A binder at this site has to reconcile two kinds of chemistry. Small nonpolar side chains and a tyrosine ring offer surface to cover, but they lie among glutamates, arginines and histidines, whose polar groups are costly to remove from water unless they find new partners. The target is a glycerol operon regulatory protein from Nonomuraea, possibly a single domain of it, and the binder is a 125-residue nanobody.

Target sequence: MSHVQSVSKAACVLRTLAGTQRPLSVRELAGRTGIPRSTVHALCTTMCHEGLVEAEPGEGYRLGTLGRRLTPR

Starting nanobody: QVQLQESGGGLVQAGGSLRLSCAASGRISGNVIMGWFRQAPGKEREFVAAISWSSGRAKYVDSVKGRFTISRDNSKNTVYLEMNSLKPEDTAVYYCGAIEAAHYTDNWLEGFAYWGQGTQVTVSS

In silico complex, binder last:
Amino acid sequence: MSHVQSVSKAACVLRTLAGTQRPLSVRELAGRTGIPRSTVHALCTTMCHEGLVEAEPGEGYRLGTLGRRLTPR
Amino acid sequence: QVQLQESGGGLVQAGGSLRLSCAASGRISGNVIMGWFRQAPGKEREFVAAISWSSGRAKYVDSVKGRFTISRDNSKNTVYLEMNSLKPEDTAVYYCGAIEAAHYTDNWLEGFAYWGQGTQVTVSS
């Protein structure tokens, strides 16, 4: 189930972003997912490099181009 | 550790154009937001424009929308500010700064930490 916990946590962050219409900050993501803020930050840093999420100036993260292609809607 | 160096400032007549450059040395994380700020004599430093290093999306202060364009070239580790239709009130020292996008506070402008030394822009009437 959680053999590779970081993959599960990344998926949780991505599902949370897919369920919203606006960017979410690291603090908001941590609150909604229960994942520590430092871990959310590290996950989003990596996922930003991979195109799964994108940073928005002054607002936080949203799904990036790859993330949108992998999630319906 | 990121070091920033601005260039491209100078004296220009009202209505003119300038292009500022901000060269970064060192590694820039993909979630970094780069920005331009300016400070006129006797005034507080104010936000001008910011750009996401990863997505290229930009944000501007209202007073420069339509006149200024921020851009970046990831291969050169450089951010640009194209300033057109310059006005005397644009006269200031322009600073380049950087912040990791989601790192610090709800007031993201206060989290800008890495600064260049500034470049003077003077717009004569």

All structures and effects on binding described here are computed, and none has been tested by experiment. Numbering is sequential along each chain and follows no antibody scheme. Each mutant is made from, and compared with, the working design, the best nanobody up to that point.

At the start, all three binding loops reach the target. Asn31 in CDR1 hydrogen-bonds to target Thr45 and Tyr61, Arg57 in CDR2 forms salt bridges with target Glu54 and Glu56, and Asp106 in CDR3 pairs with target Arg27.

Ala102→Ser/His103→Pro, in CDR3, is expected to hurt. Ala102 originally rests against target Tyr61, and His103 both touches and hydrogen-bonds to target His41. Proline removes the imidazole and restricts the backbone, which could be costly, but the mutant cannot be placed reliably on the target and neither replacement can be singled out. The starting design is kept.

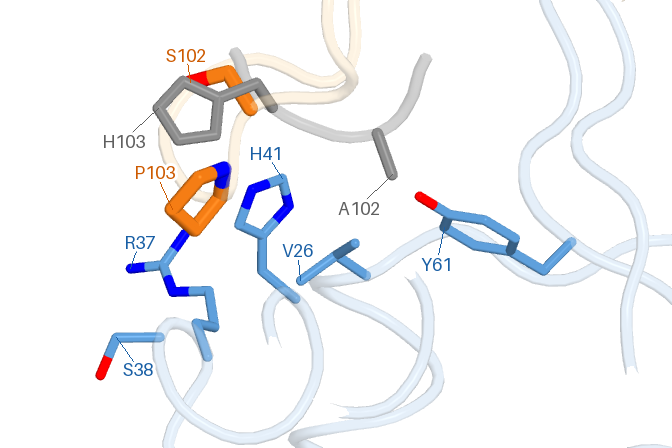
Ala102→Ser/His103→Pro, with old side chains in gray, new ones in orange and target residues, including His41 and Tyr61, in blue. The close-ups each come from a single predicted structure, whose polar contacts are dashed; the text follows the consensus of the predictions, so the two can differ.

Gly30→Pro, in CDR1, is expected to help greatly. Glycine only grazes the target's helical residues Cys48 and His49, whereas the proline ring sits against both. Binder Ser54 also gains contact with target Glu54, and binder Ala101 with target Ala55. Added nonpolar surface and a stiffer backbone may seat this version of the loop better. Pro30 enters the working design.

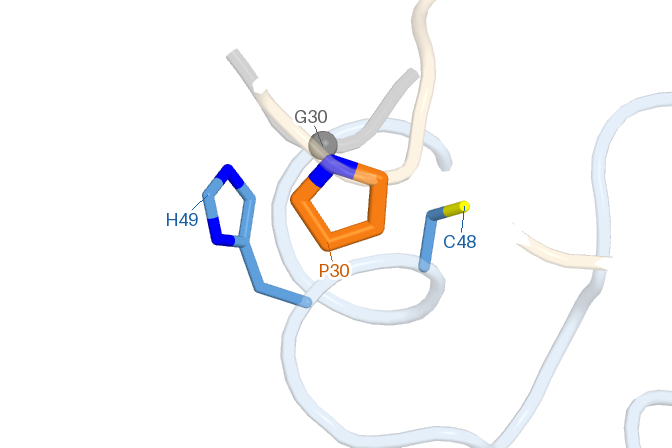
Gly30→Pro beside target Cys48 and His49.

Ser55→Gly/Ala101→Val, spanning CDR2 and CDR3, is expected to hurt badly. Glycine gives up most of the serine's contact with target Glu54, while valine lies against target Gly60 and Tyr61 instead of Ala55 and Tyr61. Neighboring contacts shift, and binder Ser29 loses its hydrogen bond to target His49. Either replacement could be responsible, and neither is kept.

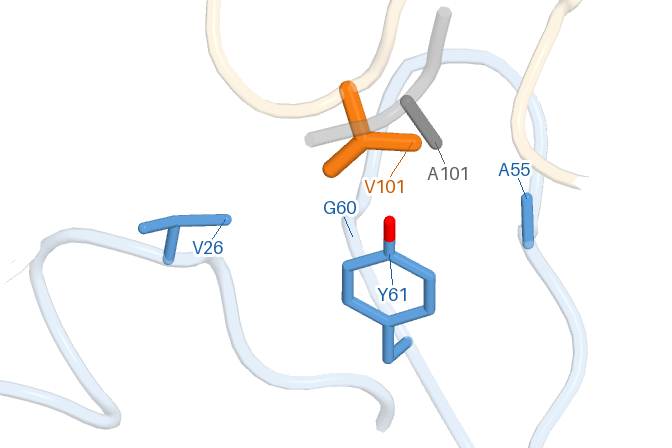
Ala101→Val among target Val26, Ala55, Gly60 and Tyr61.

The pair Ser54→Ala/Asp106→Asn is expected to hurt severely. In CDR2, Ser54 touches target Glu54 and hydrogen-bonds to the backbone of target Ala55; in CDR3, Asp106 forms the salt bridge to target Arg27. The mutant removes a hydroxyl and a negative charge together and yields no dependable model of the complex, so their separate costs are unknown.

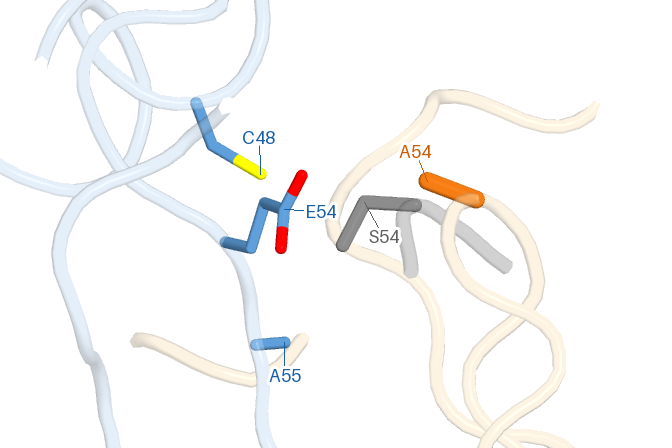
Ser54→Ala near target Cys48, Glu54 and Ala55.

Combining Ser55→Arg/Ala102→Leu is also expected to hurt greatly. Ser55 lies against target Glu54, while Ala102 fits against target His41 and Tyr61 and bonds to the latter through its backbone. Both new side chains are much larger, and the target's acidic patch has arginines of its own nearby. Crowding or repulsion is plausible, but the mutant's placement is too uncertain to tell.

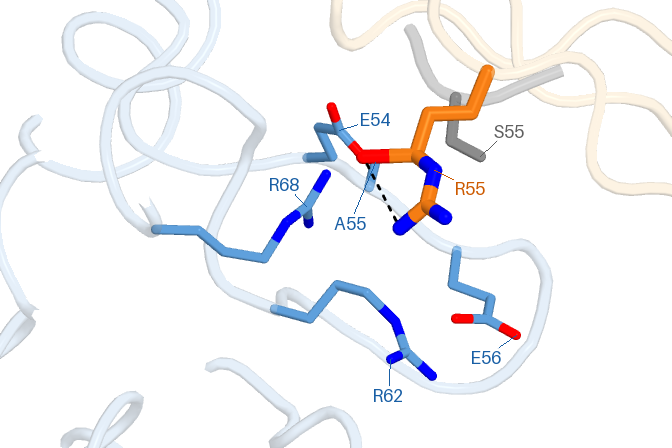
Ser55→Arg with target Glu54, Glu56, Arg62 and Arg68.

In CDR1, Pro30→Gln is expected to hurt markedly. Glutamine still touches target Cys48 and His49, yet binder Ser29 loses its hydrogen bond to target His49, and the contacts that binder Ser54 and Ala101 gained with proline disappear. This suggests that proline's advantage in this background comes more from loop shape than from covering the helix. Pro30 stays.

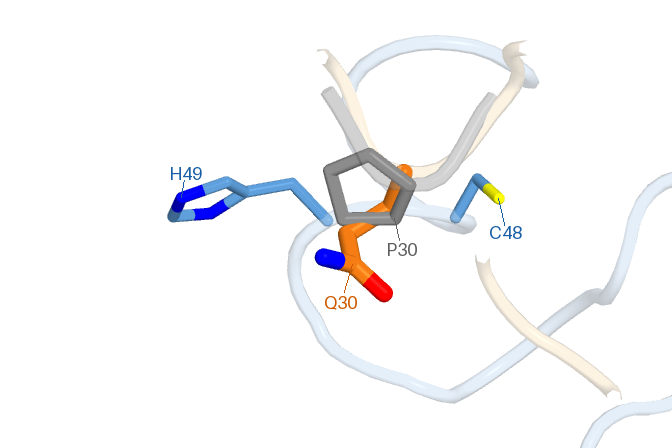
Pro30→Gln beside target Cys48 and His49.

At the adjacent position, Asn31→Leu is expected to help. Asparagine hydrogen-bonds to target Thr45 and touches target Cys48, whereas leucine has no persistent partner. CDR1 loses further contacts with target Cys48 and His49, but binder Val32, Ala50 and Arg57 now meet target Ala55, Pro57 and Arg62, respectively. The benefit therefore seems indirect, arising as the nanobody settles differently against the target's strands and the loop between them. Leu31 is carried forward.

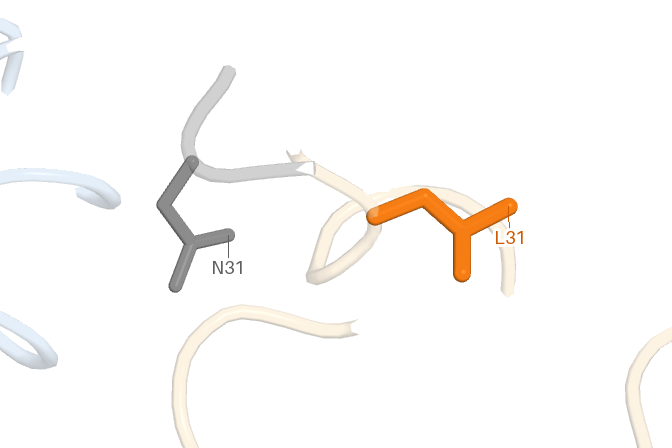
Asn31→Leu, with the old binder laid onto the new pose and no target residue close enough to draw.

Leu109→Glu, in CDR3, is expected to make little difference. Neither side chain keeps in contact with the target, which probably explains why exchanging a hydrophobic residue for a charged one is tolerated. The working design retains leucine.

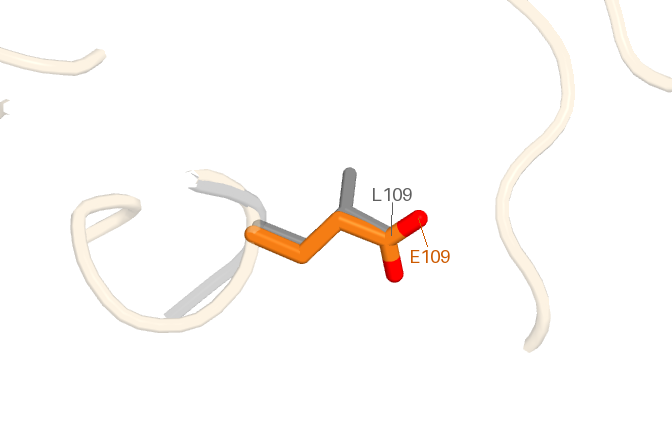
Leu109→Glu, with no target residue near enough to be shown.

With Ala102→Thr, predicted binding is essentially unchanged. In the working design this CDR3 position now hydrogen-bonds to target His41 through its backbone, and threonine does the same. The backbone bond from binder Tyr104 to that histidine is lost without an evident net cost. Ala102 remains.

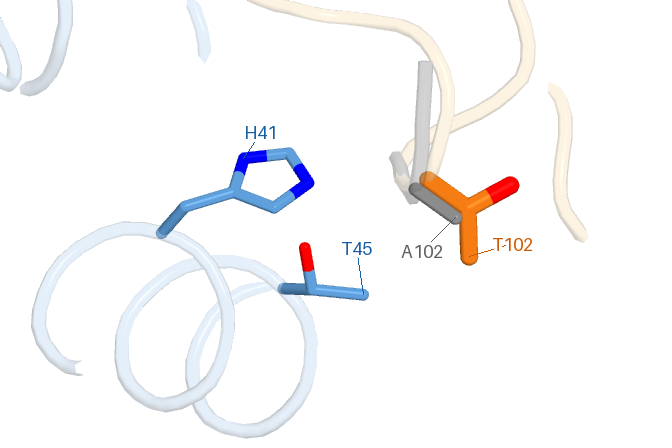
Ala102→Thr near target His41 and Thr45.

The CDR1 replacement Val32→Leu is expected to hurt substantially. Both side chains touch target Cys48 and Ala55. Elsewhere, binder Arg57 loses contact with target Arg62, while binder Asp106 gains packing against target Arg27. These modest differences do not explain so large a penalty, although the longer leucine may fit the space less well.

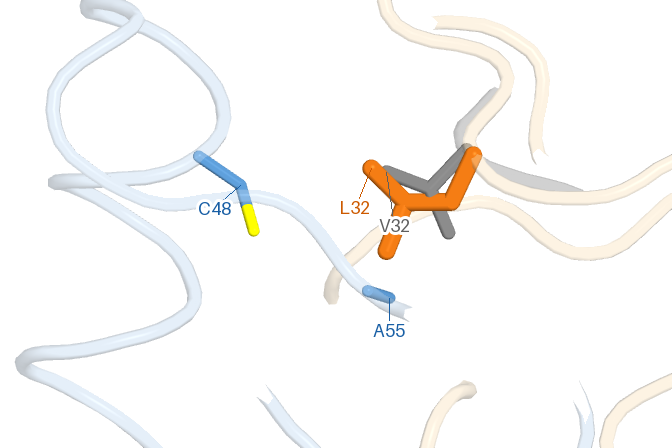
Val32→Leu against target Cys48 and Ala55.

Together, Ser54→Gly/Tyr104→Leu are expected to hurt greatly. Glycine loses the serine's hydrogen bond to target Glu54. In CDR3, Tyr104 spreads over target Ala55, Gly60 and Tyr61 and hydrogen-bonds to the backbone of target Glu56 and Gly60, combining nonpolar cover with polar pairing. Leucine, lacking both ring and hydroxyl, keeps only the contact with target Tyr61 and the main-chain bond to target His41. This mutant alone cannot apportion the penalty.

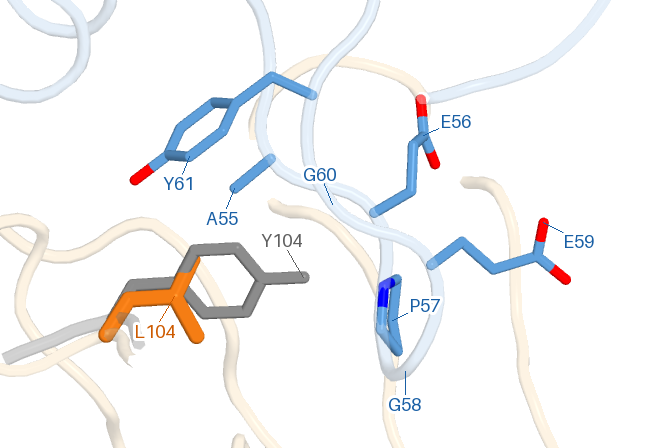
Tyr104→Leu beside the target segment from Ala55 to Tyr61.

Ile33→Leu/Lys59→Trp, across CDR1 and CDR2, is expected to hurt severely. Both original residues lean on target Pro57, and the lysine also forms a salt bridge with target Glu59. Tryptophan trades that charge for bulk, and leucine moves the side-chain branch next to the proline. Either might spoil the fit, but no trustworthy pose emerges to show how.

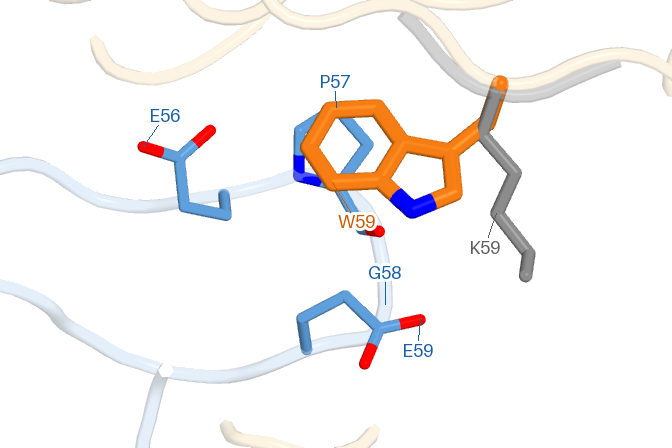
Lys59→Trp near target Glu56, Pro57, Gly58 and Glu59, with the mutant laid onto the earlier design's pose.

In CDR3, Ala101→Pro is expected to hurt. Alanine touches target Thr45 and hydrogen-bonds to it through the backbone. Proline extends the contact to target Cys48 but loses the bond. Its missing amide hydrogen or its constrained backbone may outweigh the added surface, and alanine is retained.

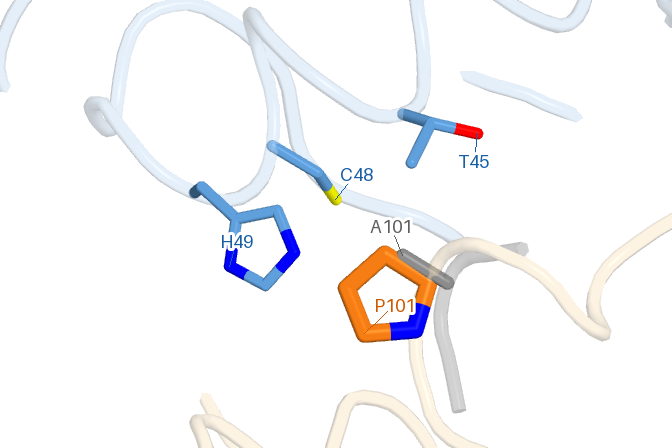
Ala101→Pro with target Thr45, Cys48 and His49.

The CDR2 mutant Ser55→Tyr is expected to hurt considerably. Serine's hydrogen bond to target Glu56 gives way to contacts with target Glu54 and Arg68. Binder Ser52 also loses its bond to the backbone of target Ala55, and binder Asp106 its packing against target Val26. The ring probably disturbs a close polar fit that serine allows.

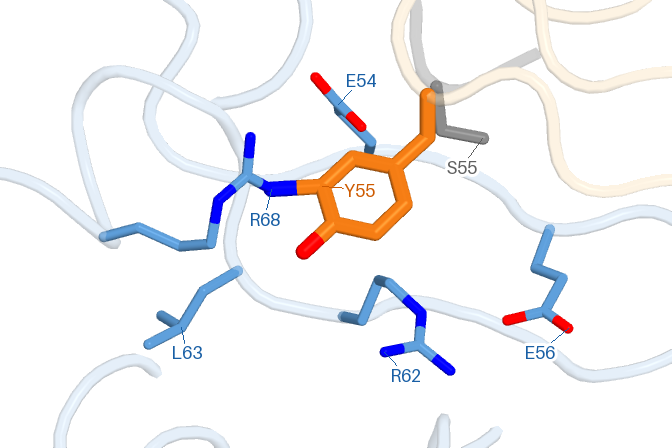
Ser55→Tyr among target Glu54, Glu56, Arg62 and Arg68.

On its own, Ser54→Gly is expected neither to help nor to hurt appreciably. The hydrogen bond and most of the contact with target Glu54 vanish, so they appear dispensable, perhaps because water can substitute. This points to Tyr104→Leu as the main liability in the earlier Ser54→Gly/Tyr104→Leu mutant. Ser54 is left in place.

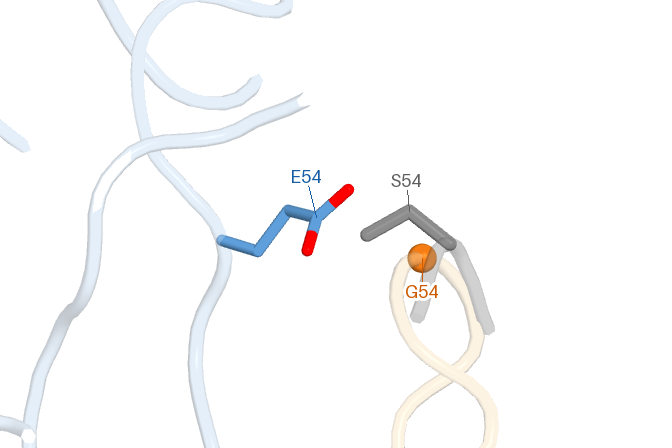
Ser54→Gly next to target Glu54.

Pro30→Gly/Ala113→Val, in CDR1 and CDR3, is expected to help. With Leu31 present, Pro30 no longer holds a steady contact, and the restored glycine only brushes target His49. Position 113 has no lasting target partner as either alanine or valine. The contacts do not account for the gain, and neither replacement can be credited alone. Both join the working design.

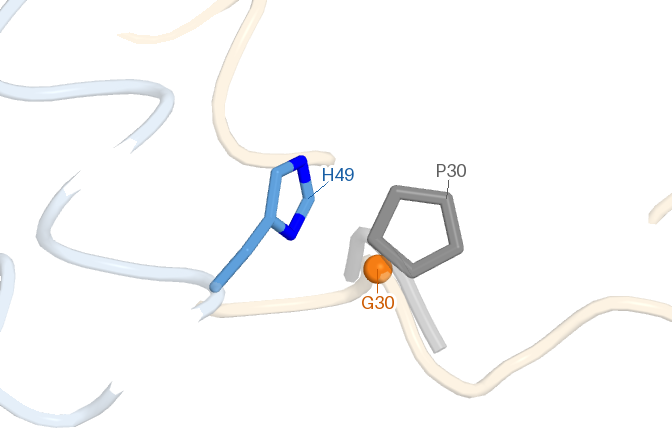
Pro30→Gly near target His49.

In this new background, Ala101→Pro is expected to hurt greatly. Alanine touches target Thr45, while proline also reaches target Cys48 and His49, and binder Asp106 loses its packing against target Val26. A broader local contact again accompanies a poorer prediction, consistent with proline imposing an unfavorable shape on CDR3.

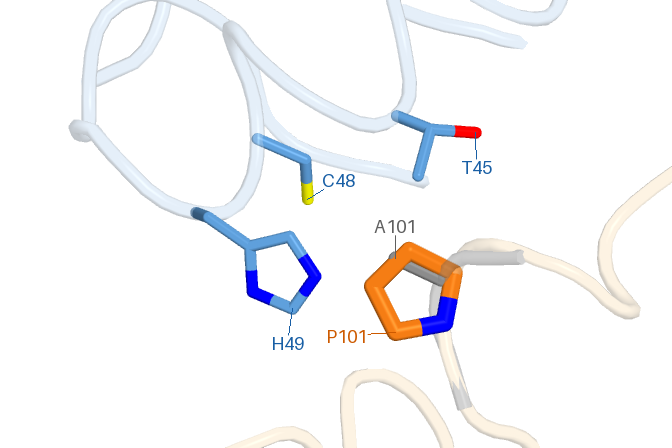
Ala101→Pro alongside target Thr45, Cys48 and His49.

The best design overall carries Asn31→Leu/Ala113→Val, position 30 having returned to glycine. It is predicted to bind far better than the starting nanobody, and its interface is modeled with confidence.

Final sequence: QVQLQESGGGLVQAGGSLRLSCAASGRISGLVIMGWFRQAPGKEREFVAAISWSSGRAKYVDSVKGRFTISRDNSKNTVYLEMNSLKPEDTAVYYCGAIEAAHYTDNWLEGFVYWGQGTQVTVSS

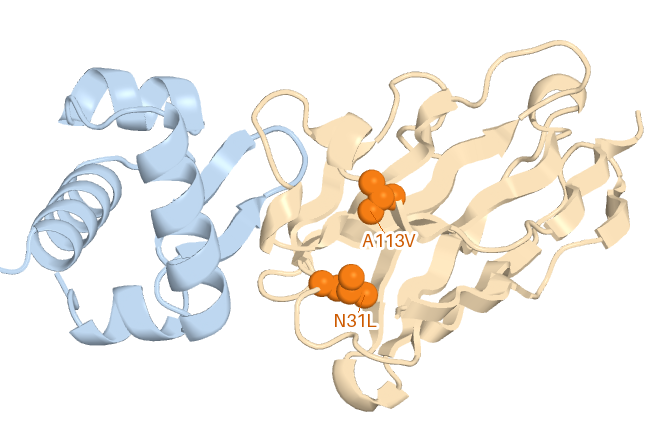
The final complex, with the target in pale blue, the binder in pale orange and side chains that differ from the start as orange spheres.

The predictions favor a binder that covers target Ala55 and Pro57 with nonpolar side chains, here Val32, Ile33, Ala50 and Trp108, while pairing the polar groups around them. Binder Tyr104 does both jobs and appears to need a ring with a hydrogen-bonding tip. Small polar residues suit CDR2, where Ser52 bonds to the backbone of target Ala55 and Ser55 to target Glu56. Binder Asp106 and Lys59 supply charges complementary to target Arg27 and Glu59, although neither is varied alone. Against target Thr45 and His41, the models favor alanine at binder position 101 and accept alanine or threonine at 102. Leucine is preferred to asparagine at binder position 31 despite making no steady contact.

The predictions argue against proline at binder position 101, leucine at 32 or 104, and bulk at 55. They favor preserving loop shape and the close polar fit over enlarging a side chain simply to touch more of the target.